The target is a histidine kinase/HSP90-like ATPase domain-containing protein from Nonomuraea.

Target sequence: MSDQVLVELTFPGVAAWVPLARRWVADALVAAGHRDMDGARLVTSELVGNAVLHTASGRPGGLVMVRVSQVAEAVARIEVIDQGAKTSPHPRRSDDDECGGRGLWAVQQSSISWGTRNAPLRWNLVWAEVSTLELLSAGASP

Starting antibody Fv, numbered sequentially along each chain: VH: QVQLQESGPGLVKPSQTLSLTCSFSGFLSIGGGLSGGWIRQPSGKGLEWLAHIYMDDEKYYNPSLKSRLTISKDTSKNQVSLKITSVTAADTAVYFCARLRVESGAFVSWGQGTLVTVSS VL: DIQMTQSTSSLSASVGDRVTITCRASQSISDYLNWYQQKPGKAVKLLIYWASTLHSGVPSRFSGSGSGTDYTLTISSLQQEDFATYFCQQSYSSSSTFGQGTKLEIK

Co-folded model of the target and the binder:
């Protein structure tokens, strides 16, 4: 089955939009029948936060796009498109000076897979696929 | 689904300016992220890219036509527009607008096209 | 300008055939190669972007491959509805270009 895009959001690259993007991603997945959004919420927060903090999307007038797709019944893909990196979006080791890299480590730990694609035209993609299978323990509050 | 509708004059006289507007409808985005472009096709011929505009208002033009082209957008109206100055019979074509997938540069959704004929 | 060449302008095939359409760029385009389908009287449809990524809603019988300057679109088992003209497009440079198109005709 080919992927189905559920929602595509474009918004200013400011921290105030991170909670709103997280809510819209989760709501789109709930509407599509997904059952556990904790992974999707975490991934959305970390990828959007990374775009705001570490790319040109966080500068005045900067934009972030989030795309949510259903890959399988219990697998979602979160795509974050930004306007170009000040730094590469790679997992970083947890060193003592490591604030900027911790988000991608969390993404790696909370996703089935993730990756990047850097475009010559300054629009870069960071994506993650997450399980939405219902978990026994409540990891995060609604 | 995003739907696109071209609006144009149908007939334009040589030396005039051709103005085209593309209206986007459906759930495209929230917060005003509109990216799109224009492609034309003369009868019986291939596709020719004209211009595109990214959601941050950065614009790119076909170098062969650049001096005659102006692309713009109005995010509040969900519209992308193209002007072509000093038209000739060579500008007779079907004109398509399309939504731009910014990270790939692919045109992900296309309008049906509008025929523009340049004739005296 | 990066020129895109589809050396075959017309191709005839039968339902069930495996069909391959080629596209060559005048320089390396790093997989920024997209494929489109155009049918008479219908909107142009995106099939493949980034050389090999299948666009949402496109049947799995379509696939893309290649790298550098040489790219292919493959239809693994041709269906009646696949009769159309196919275009490649490079999106690597700031000025995009299309190939001339390959018309696929059903025998």
């Amino acid at each position: 089955m080919s992927d189905q895009v559920l929602v595509e959001l474009t918004f200013p690259g400011v921290a105030a939009w991170v909670p709103l993007a997280r809510r819209w991603v989760a709501d789109a997945l709930v509407a599509a029948g997904h059952r556990d959004m904790d992974g999707a919420r975490l991934v959305t927060s970390e990828l959007v936060g990374n775009a705001v903090l570490h790319t040109a999307s966080g500068r005045p007038g900067g934009l972030v796009m989030v795309r949510v797709s259903q890959v399988a019944e219990a697998v979602a893909r979160i795509e974050v498109i930004d306007q170009g990196a000040k730094t590469s979006p790679h997992p970083r080791r947890s060193d003592d000076d490591e604030c900027g890299g911790r988000g991608l480590w969390a993404v790696q730990q909370s996703s089935i897979s993730w990756g990047t694609r850097n475009a010559p035209l300054r629009w870069n993609l960071v994506w993650a696929e997450v399980s939405t299978l219902e978990l026994l323990s409540a990891g995060a509050s609604p | 689904q995003v739907q696109l509708q071209e609006s144009g004059p149908g007939l334009v006289k040589p030396s005039q300016t051709l103005s085209l507007t593309c209206s986007f409808s459906g759930f495209l985005s929230i917060g005003g992220g509109l990216s799109g472009g224009w492609i034309r096709q003369p009868s019986g011929k291939g596709l020719e890219w004209l211009a595109h505009i990214y959601m941050d208002d950065e614009k790119y033009y076909n170098p062969s036509l650049k001096s005659r082209l102006t692309i713009s957008k109005d995010t509040s109206k969900n519209q992308v527009s193209l002007k072509i100055t000093s038209v000739t019979a060579a500008d007779t074509a079907v004109y398509f607008c399309a939504r731009l997938r910014v990270e790939s540069g692919a045109f992900v959704s296309w309008g049906q096209g509008t025929l523009v004929t340049v004739s005296s | 300008d990066i020129q895109m060449t589809q050396s075959t302008s017309s191709l005839s095939a039968s339902v069930g055939d495996r069909v391959t359409i080629t596209c060559r760029a005048s320089q390396s385009i790093s997989d920024y190669l997209n494929w489109y389908q155009q049918k008479p009287g219908k909107a142009v449809k995106l099939l493949i972007y980034w050389a090999s990524t299948l666009h949402s809603g496109v049947p799995s019988r379509f696939s893309g491959s290649g790298s550098g300057t040489d790219y292919t679109l493959t239809i693994s088992s041709l269906q009646q509805e696949d009769f159309a003209t196919y275009f490649c497009q490079q999106s690597y440079s700031s000025s995009s270009t299309f190939g001339q198109g390959t018309k696929l005709e059903i025998k």

All structures here are computed, so read every effect on binding as a prediction, not a measurement.

The first candidate is heavy Y54E + light Y32D. Heavy Y54 rests against target W123, while light Y32 hydrogen-bonds to the backbone of target N118 and covers A119 and P120. The predicted binding is comparable to that of the running best, so the starting design stays.

Heavy E54 forms a salt bridge with target R122 and a hydrogen bond with W123, but light D32 keeps only target P120, and heavy E58 loses its own bridge to target R122. Gains and losses may cancel.

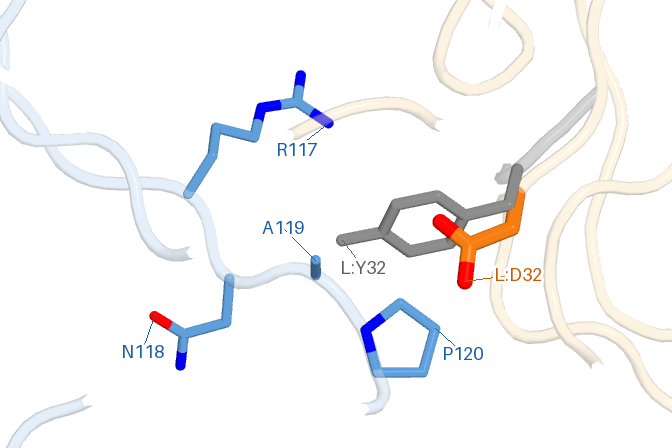
Light Y32D beside target R117, N118, A119 and P120, with the old side chain gray, the new one orange and target residues blue. Only one of the repeated predictions is pictured each time, with dashes for its possible hydrogen bonds; the description keeps to bonds found in a majority of the models.

Light D31N+Y92F changes an aspartate that grazes target R117 and a tyrosine that lies against target P120. Set against the running best, predicted affinity comes out even. Light N31 has no lasting contact and light F92 only brushes target P120, suggesting that neither the charge nor the hydroxyl is essential.

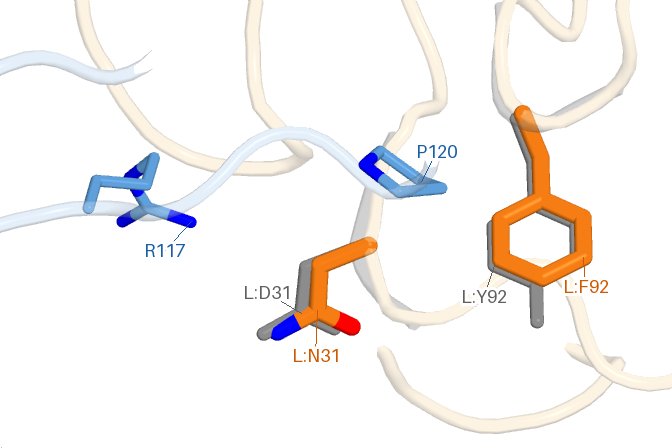
Light D31N+Y92F with target R117 and P120.

In heavy R101T + light Y32S, the original arginine bridges to target E79 but sits near the like-charged R67, and the tyrosine lies along target N118 to P120. As modeled, the pair appears to leave binding unaffected. Heavy T101 just reaches target R67, and light S32 skims target P120. Relief from repulsion may offset the lost contacts.

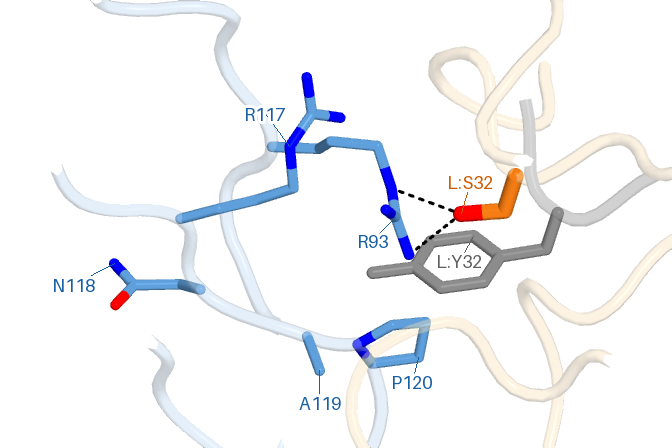
Light Y32S among target R93, R117, N118, A119 and P120.

Next is heavy E103M + light S93T. Heavy E103, in CDR-H3, bridges to target R67 and touches I81 and L125, though it lies near the acidic E79. Light S93 grazes target L121. Predicted affinity is compromised, and the pair is dropped.

Heavy M103 spreads over target I81, R117 to A119 and W123 to L125. Wider contact probably fails to repay the lost salt bridge, although light T93, which loses touch with the target, may share the blame.

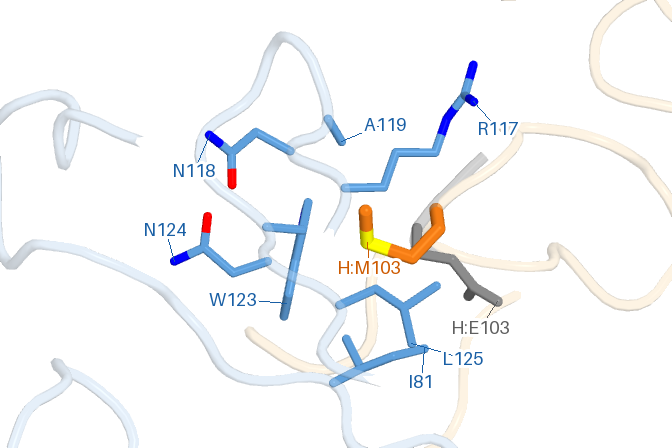
Heavy E103M with target I81, R117 to A119 and W123 to L125.

Heavy Y54L+R101Y replaces the ring against target W123 and the arginine beside target E79 and R67. This candidate is predicted to bind about as well as the running best. Heavy L54 still meets target W123, while heavy Y101 lies against target E8 and R67 and hydrogen-bonds to both. These neutral bonds plausibly stand in for the arginine's salt bridge.

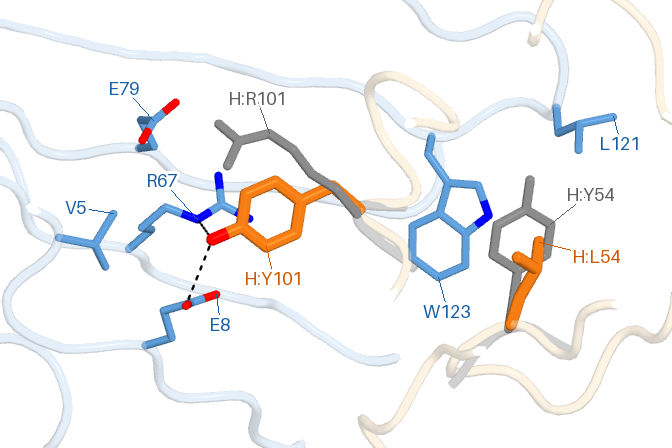
Heavy Y54L+R101Y with target E8, R67, E79, L121 and W123.

Heavy M55F+S104G alters a CDR-H2 methionine that touches target T10, M65 and W123, and a CDR-H3 serine with no stable contact. Its computed affinity comes out behind the running best.

Heavy F55 keeps those partners and adds target L63, while heavy G104 stays clear of the target. The contacts do not explain the decline. Glycine might loosen the loop, but the pair does not separate the two effects.

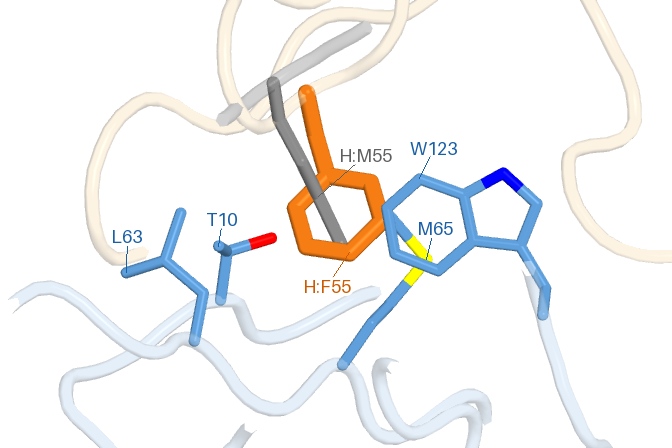
Heavy M55F against target T10, L63, M65 and W123.

Light Y32D is now modeled alone, removing the CDR-L1 ring from target N118, A119 and P120. It appears to leave predicted binding unchanged. Light D32 bridges to target R117 and R122, while heavy D56 and E58 both lose their bridges to the latter. The arginine seems to have swapped partners with no net benefit.

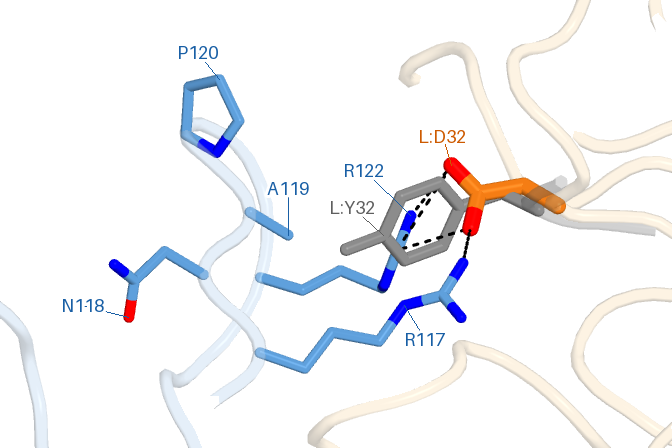
Light Y32D with target R117, N118, A119, P120 and R122.

Heavy E58D shortens an acidic CDR-H2 side chain that pairs with target R122. Predicted affinity is essentially unaltered. Aspartate makes the same salt bridge, probably because the long, flexible arginine can accommodate either length.

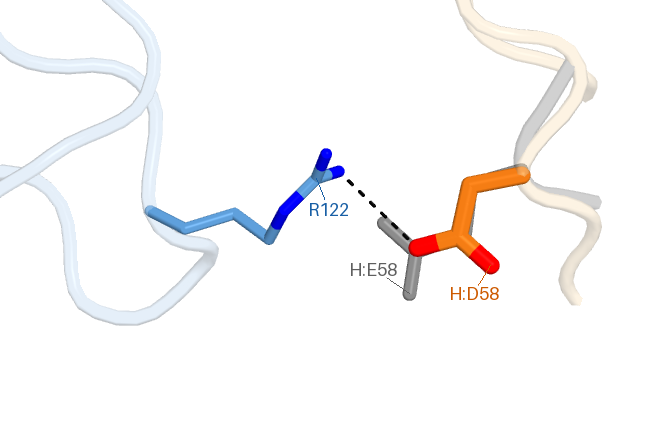
Heavy E58D next to target R122.

Light S93M lengthens a CDR-L3 residue that only brushes target L121. The result is a predicted match for the running best. Light M93 settles against target P120, but light Y32 loses its hydrogen bond to target N118 and heavy E103 leaves target L125, which may erase any gain.

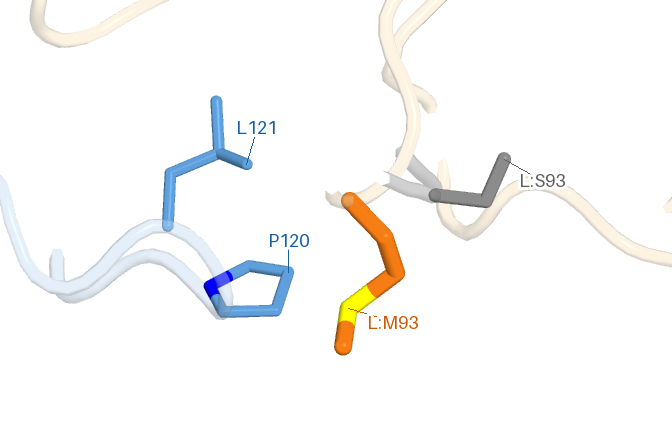
Light S93M near target P120 and L121.

Heavy R101Y + light S91T changes the arginine by target E79 and R67 and a serine at the edge of target L121. Modeled affinity comes out level with the running best. Heavy Y101 again hydrogen-bonds to target E8 and R67, and light T91 finds no steady partner. The tyrosine once more looks like an even trade.

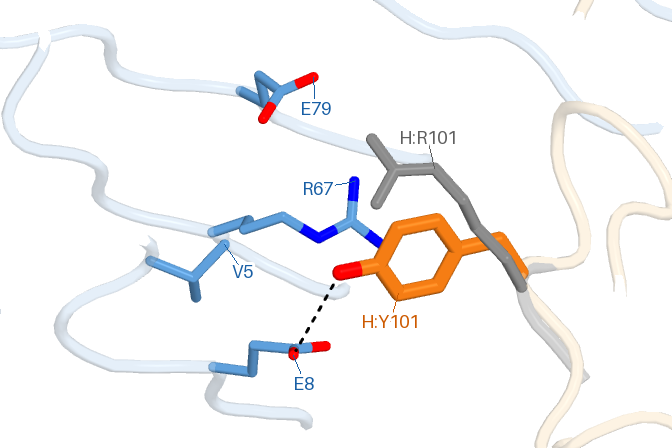
Heavy R101Y with target V5, E8, R67 and E79.

Light D31S+Y92F revisits the aspartate skimming target R117 and the tyrosine on target P120. In the model, binding appears unaffected, and the starting design remains the running best. Light S31 makes no persistent contact, while light F92 stays on the proline, so the ring alone seems sufficient there.

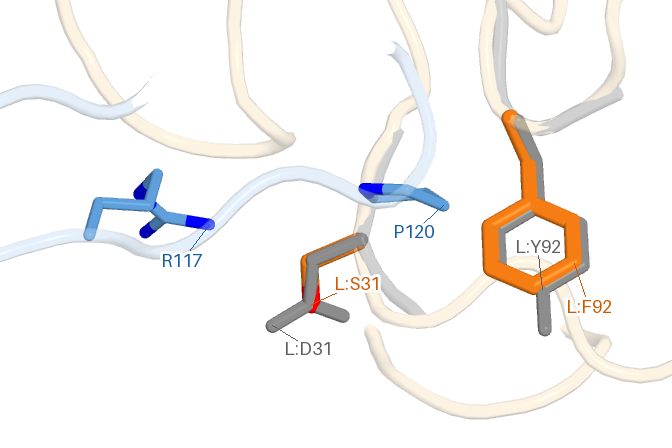
Light D31S+Y92F beside target R117 and P120.

Heavy L28P + light S91Y changes two marginal contacts: the CDR-H1 leucine grazes target E8, and the CDR-L3 serine grazes target L121. Predicted affinity is improved, and this candidate becomes the running best.

Heavy P28 lies against target L6 and V7 and makes a main-chain hydrogen bond with E8. Light Y91 meets target P120, although heavy D56 and E58 lose their bridges to target R122. Proline may hold its loop in a shape that suits the target strand, and aromatic rings generally sit well against proline. Either mutation, or both, could be responsible.

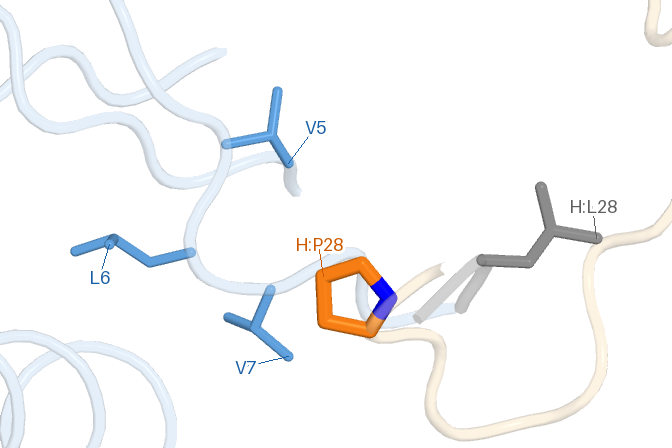
Heavy L28P along target V5, L6 and V7, with the old binder laid onto the new pose.

On this background, light Y32D removes a tyrosine that hydrogen-bonds to the target N118 backbone and touches P120. Expected binding is comparable to the running best, and the tyrosine stays. Light D32 bridges to target R117, apparently replacing the ring's contacts with one of similar worth.

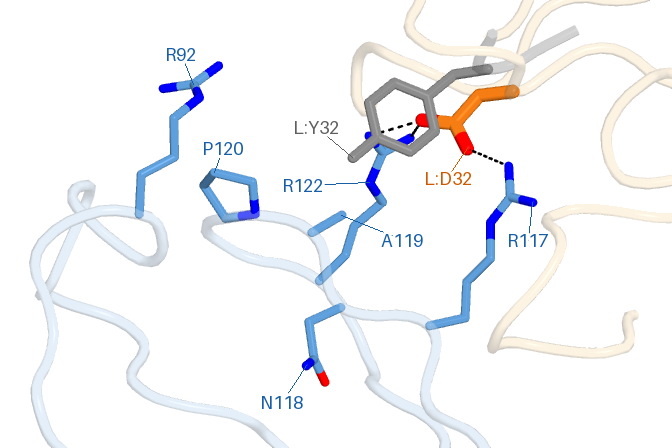
Light Y32D among target R92, R117 to P120 and R122.

Heavy Y54E, on its own, replaces a ring that now touches target L121 and W123. Its predicted affinity comes out ahead of the running best, and the mutation is carried forward.

Heavy E54 bridges to target R122 and hydrogen-bonds to W123. Around that arginine, heavy D56 regains its bridge, heavy E58 makes contact and heavy Y60 adds a hydrogen bond. This network is the likely source of the gain. The same mutation brought no advantage in the first candidate, perhaps because the arginine already had acidic partners, or because light Y32D accompanied it.

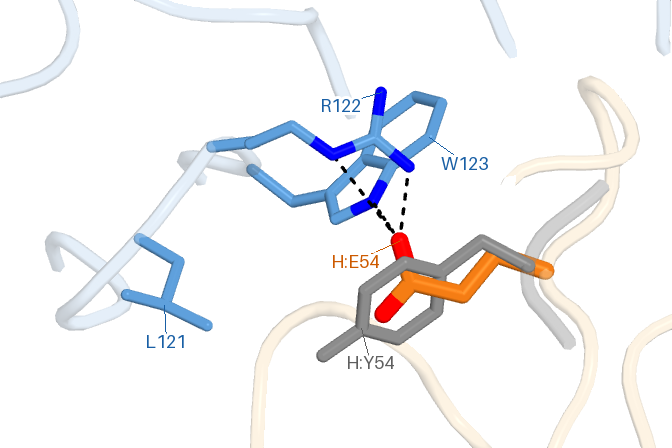
Heavy Y54E with target L121, R122 and W123.

Heavy V102Y enlarges a CDR-H3 valine that rests on target W123. As modeled, it appears to impair binding severely, so the valine stays. Heavy Y102 reaches target M65 as well as W123, but neighboring heavy E103 comes away from target I81. The ring may be too bulky for the loop to seat well, though the contacts alone do not account for so large a drop.

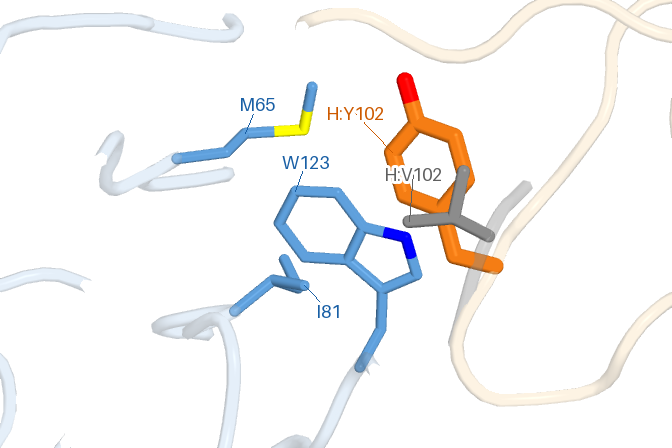
Heavy V102Y near target M65, I81 and W123.

Heavy M55F + light S96W replaces a methionine now touching target M65 and W123, and a serine without steady target contact. Predicted affinity is improved, and both mutations are kept.

Heavy F55 adds target T10, L63 and I81, covering more of a largely hydrophobic patch. Light W96 also lacks steady target contact, so any contribution is probably indirect, perhaps through support of nearby loops. Since heavy M55F fared worse alongside heavy S104G in the starting design, the accompanying mutation or the background appears to matter, and phenylalanine cannot take sole credit.

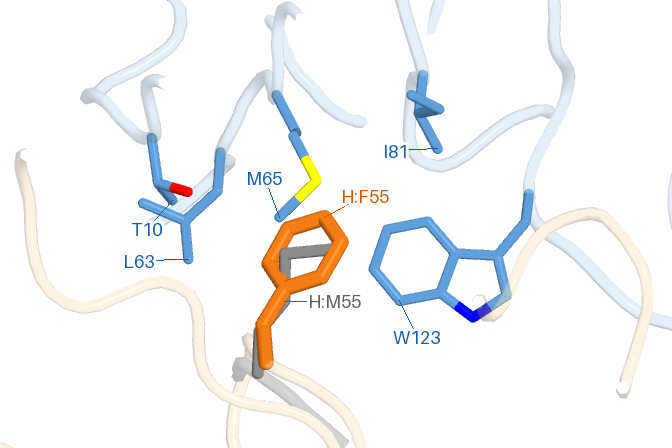
Heavy M55F with target T10, L63, M65, I81 and W123.

The best design overall carries heavy L28P+Y54E+M55F and light S91Y+S96W, and is predicted to bind far better than the start.

Final sequence: VH: QVQLQESGPGLVKPSQTLSLTCSFSGFPSIGGGLSGGWIRQPSGKGLEWLAHIEFDDEKYYNPSLKSRLTISKDTSKNQVSLKITSVTAADTAVYFCARLRVESGAFVSWGQGTLVTVSS VL: DIQMTQSTSSLSASVGDRVTITCRASQSISDYLNWYQQKPGKAVKLLIYWASTLHSGVPSRFSGSGSGTDYTLTISSLQQEDFATYFCQQYYSSSWTFGQGTKLEIK

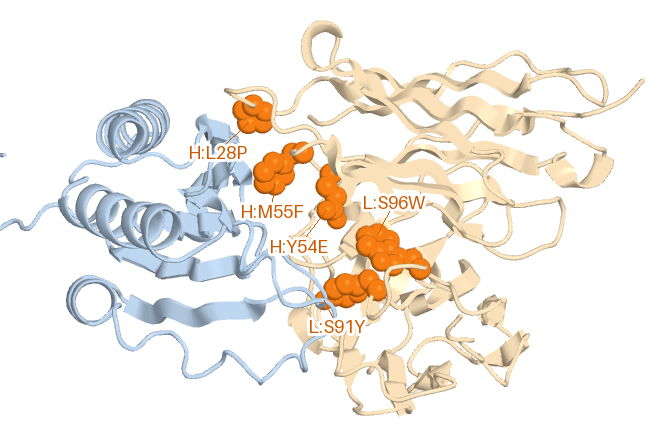
The whole final complex, with the target pale blue, the binder pale orange and side chains that differ from the start as orange spheres.

Against this target, the predictions favor a CDR-H1 that follows the strand from target L6 to T10, with heavy P28 and I30 supplying nonpolar contact and backbone hydrogen bonds. In CDR-H2, they favor acids at heavy 54 and 56 around target R122, supported by heavy Y60. Beside target W123, they favor a compact valine at heavy 102 and a hydrophobic residue at heavy 55, where phenylalanine comes out ahead together with light W96. Heavy E103 and R99 supply opposite charges for target R67 and E8, respectively.

The favored light chain presents aromatic rings: light Y32 and Y91 at target P120, and light W50 at target R117 and L125. The evidence for light Y91 is inseparable from that for heavy P28. Light 31, 32 and 92 and heavy 58 and 101 tolerate the substitutions tried, without predicted gain.

The predictions argue most strongly against a bulky ring at heavy 102. Less certainly, since each is tested in a pair, they discourage removing the acid at heavy 103 or placing glycine at heavy 104. Throughout, they favor new contacts only when these outweigh what neighboring residues give up.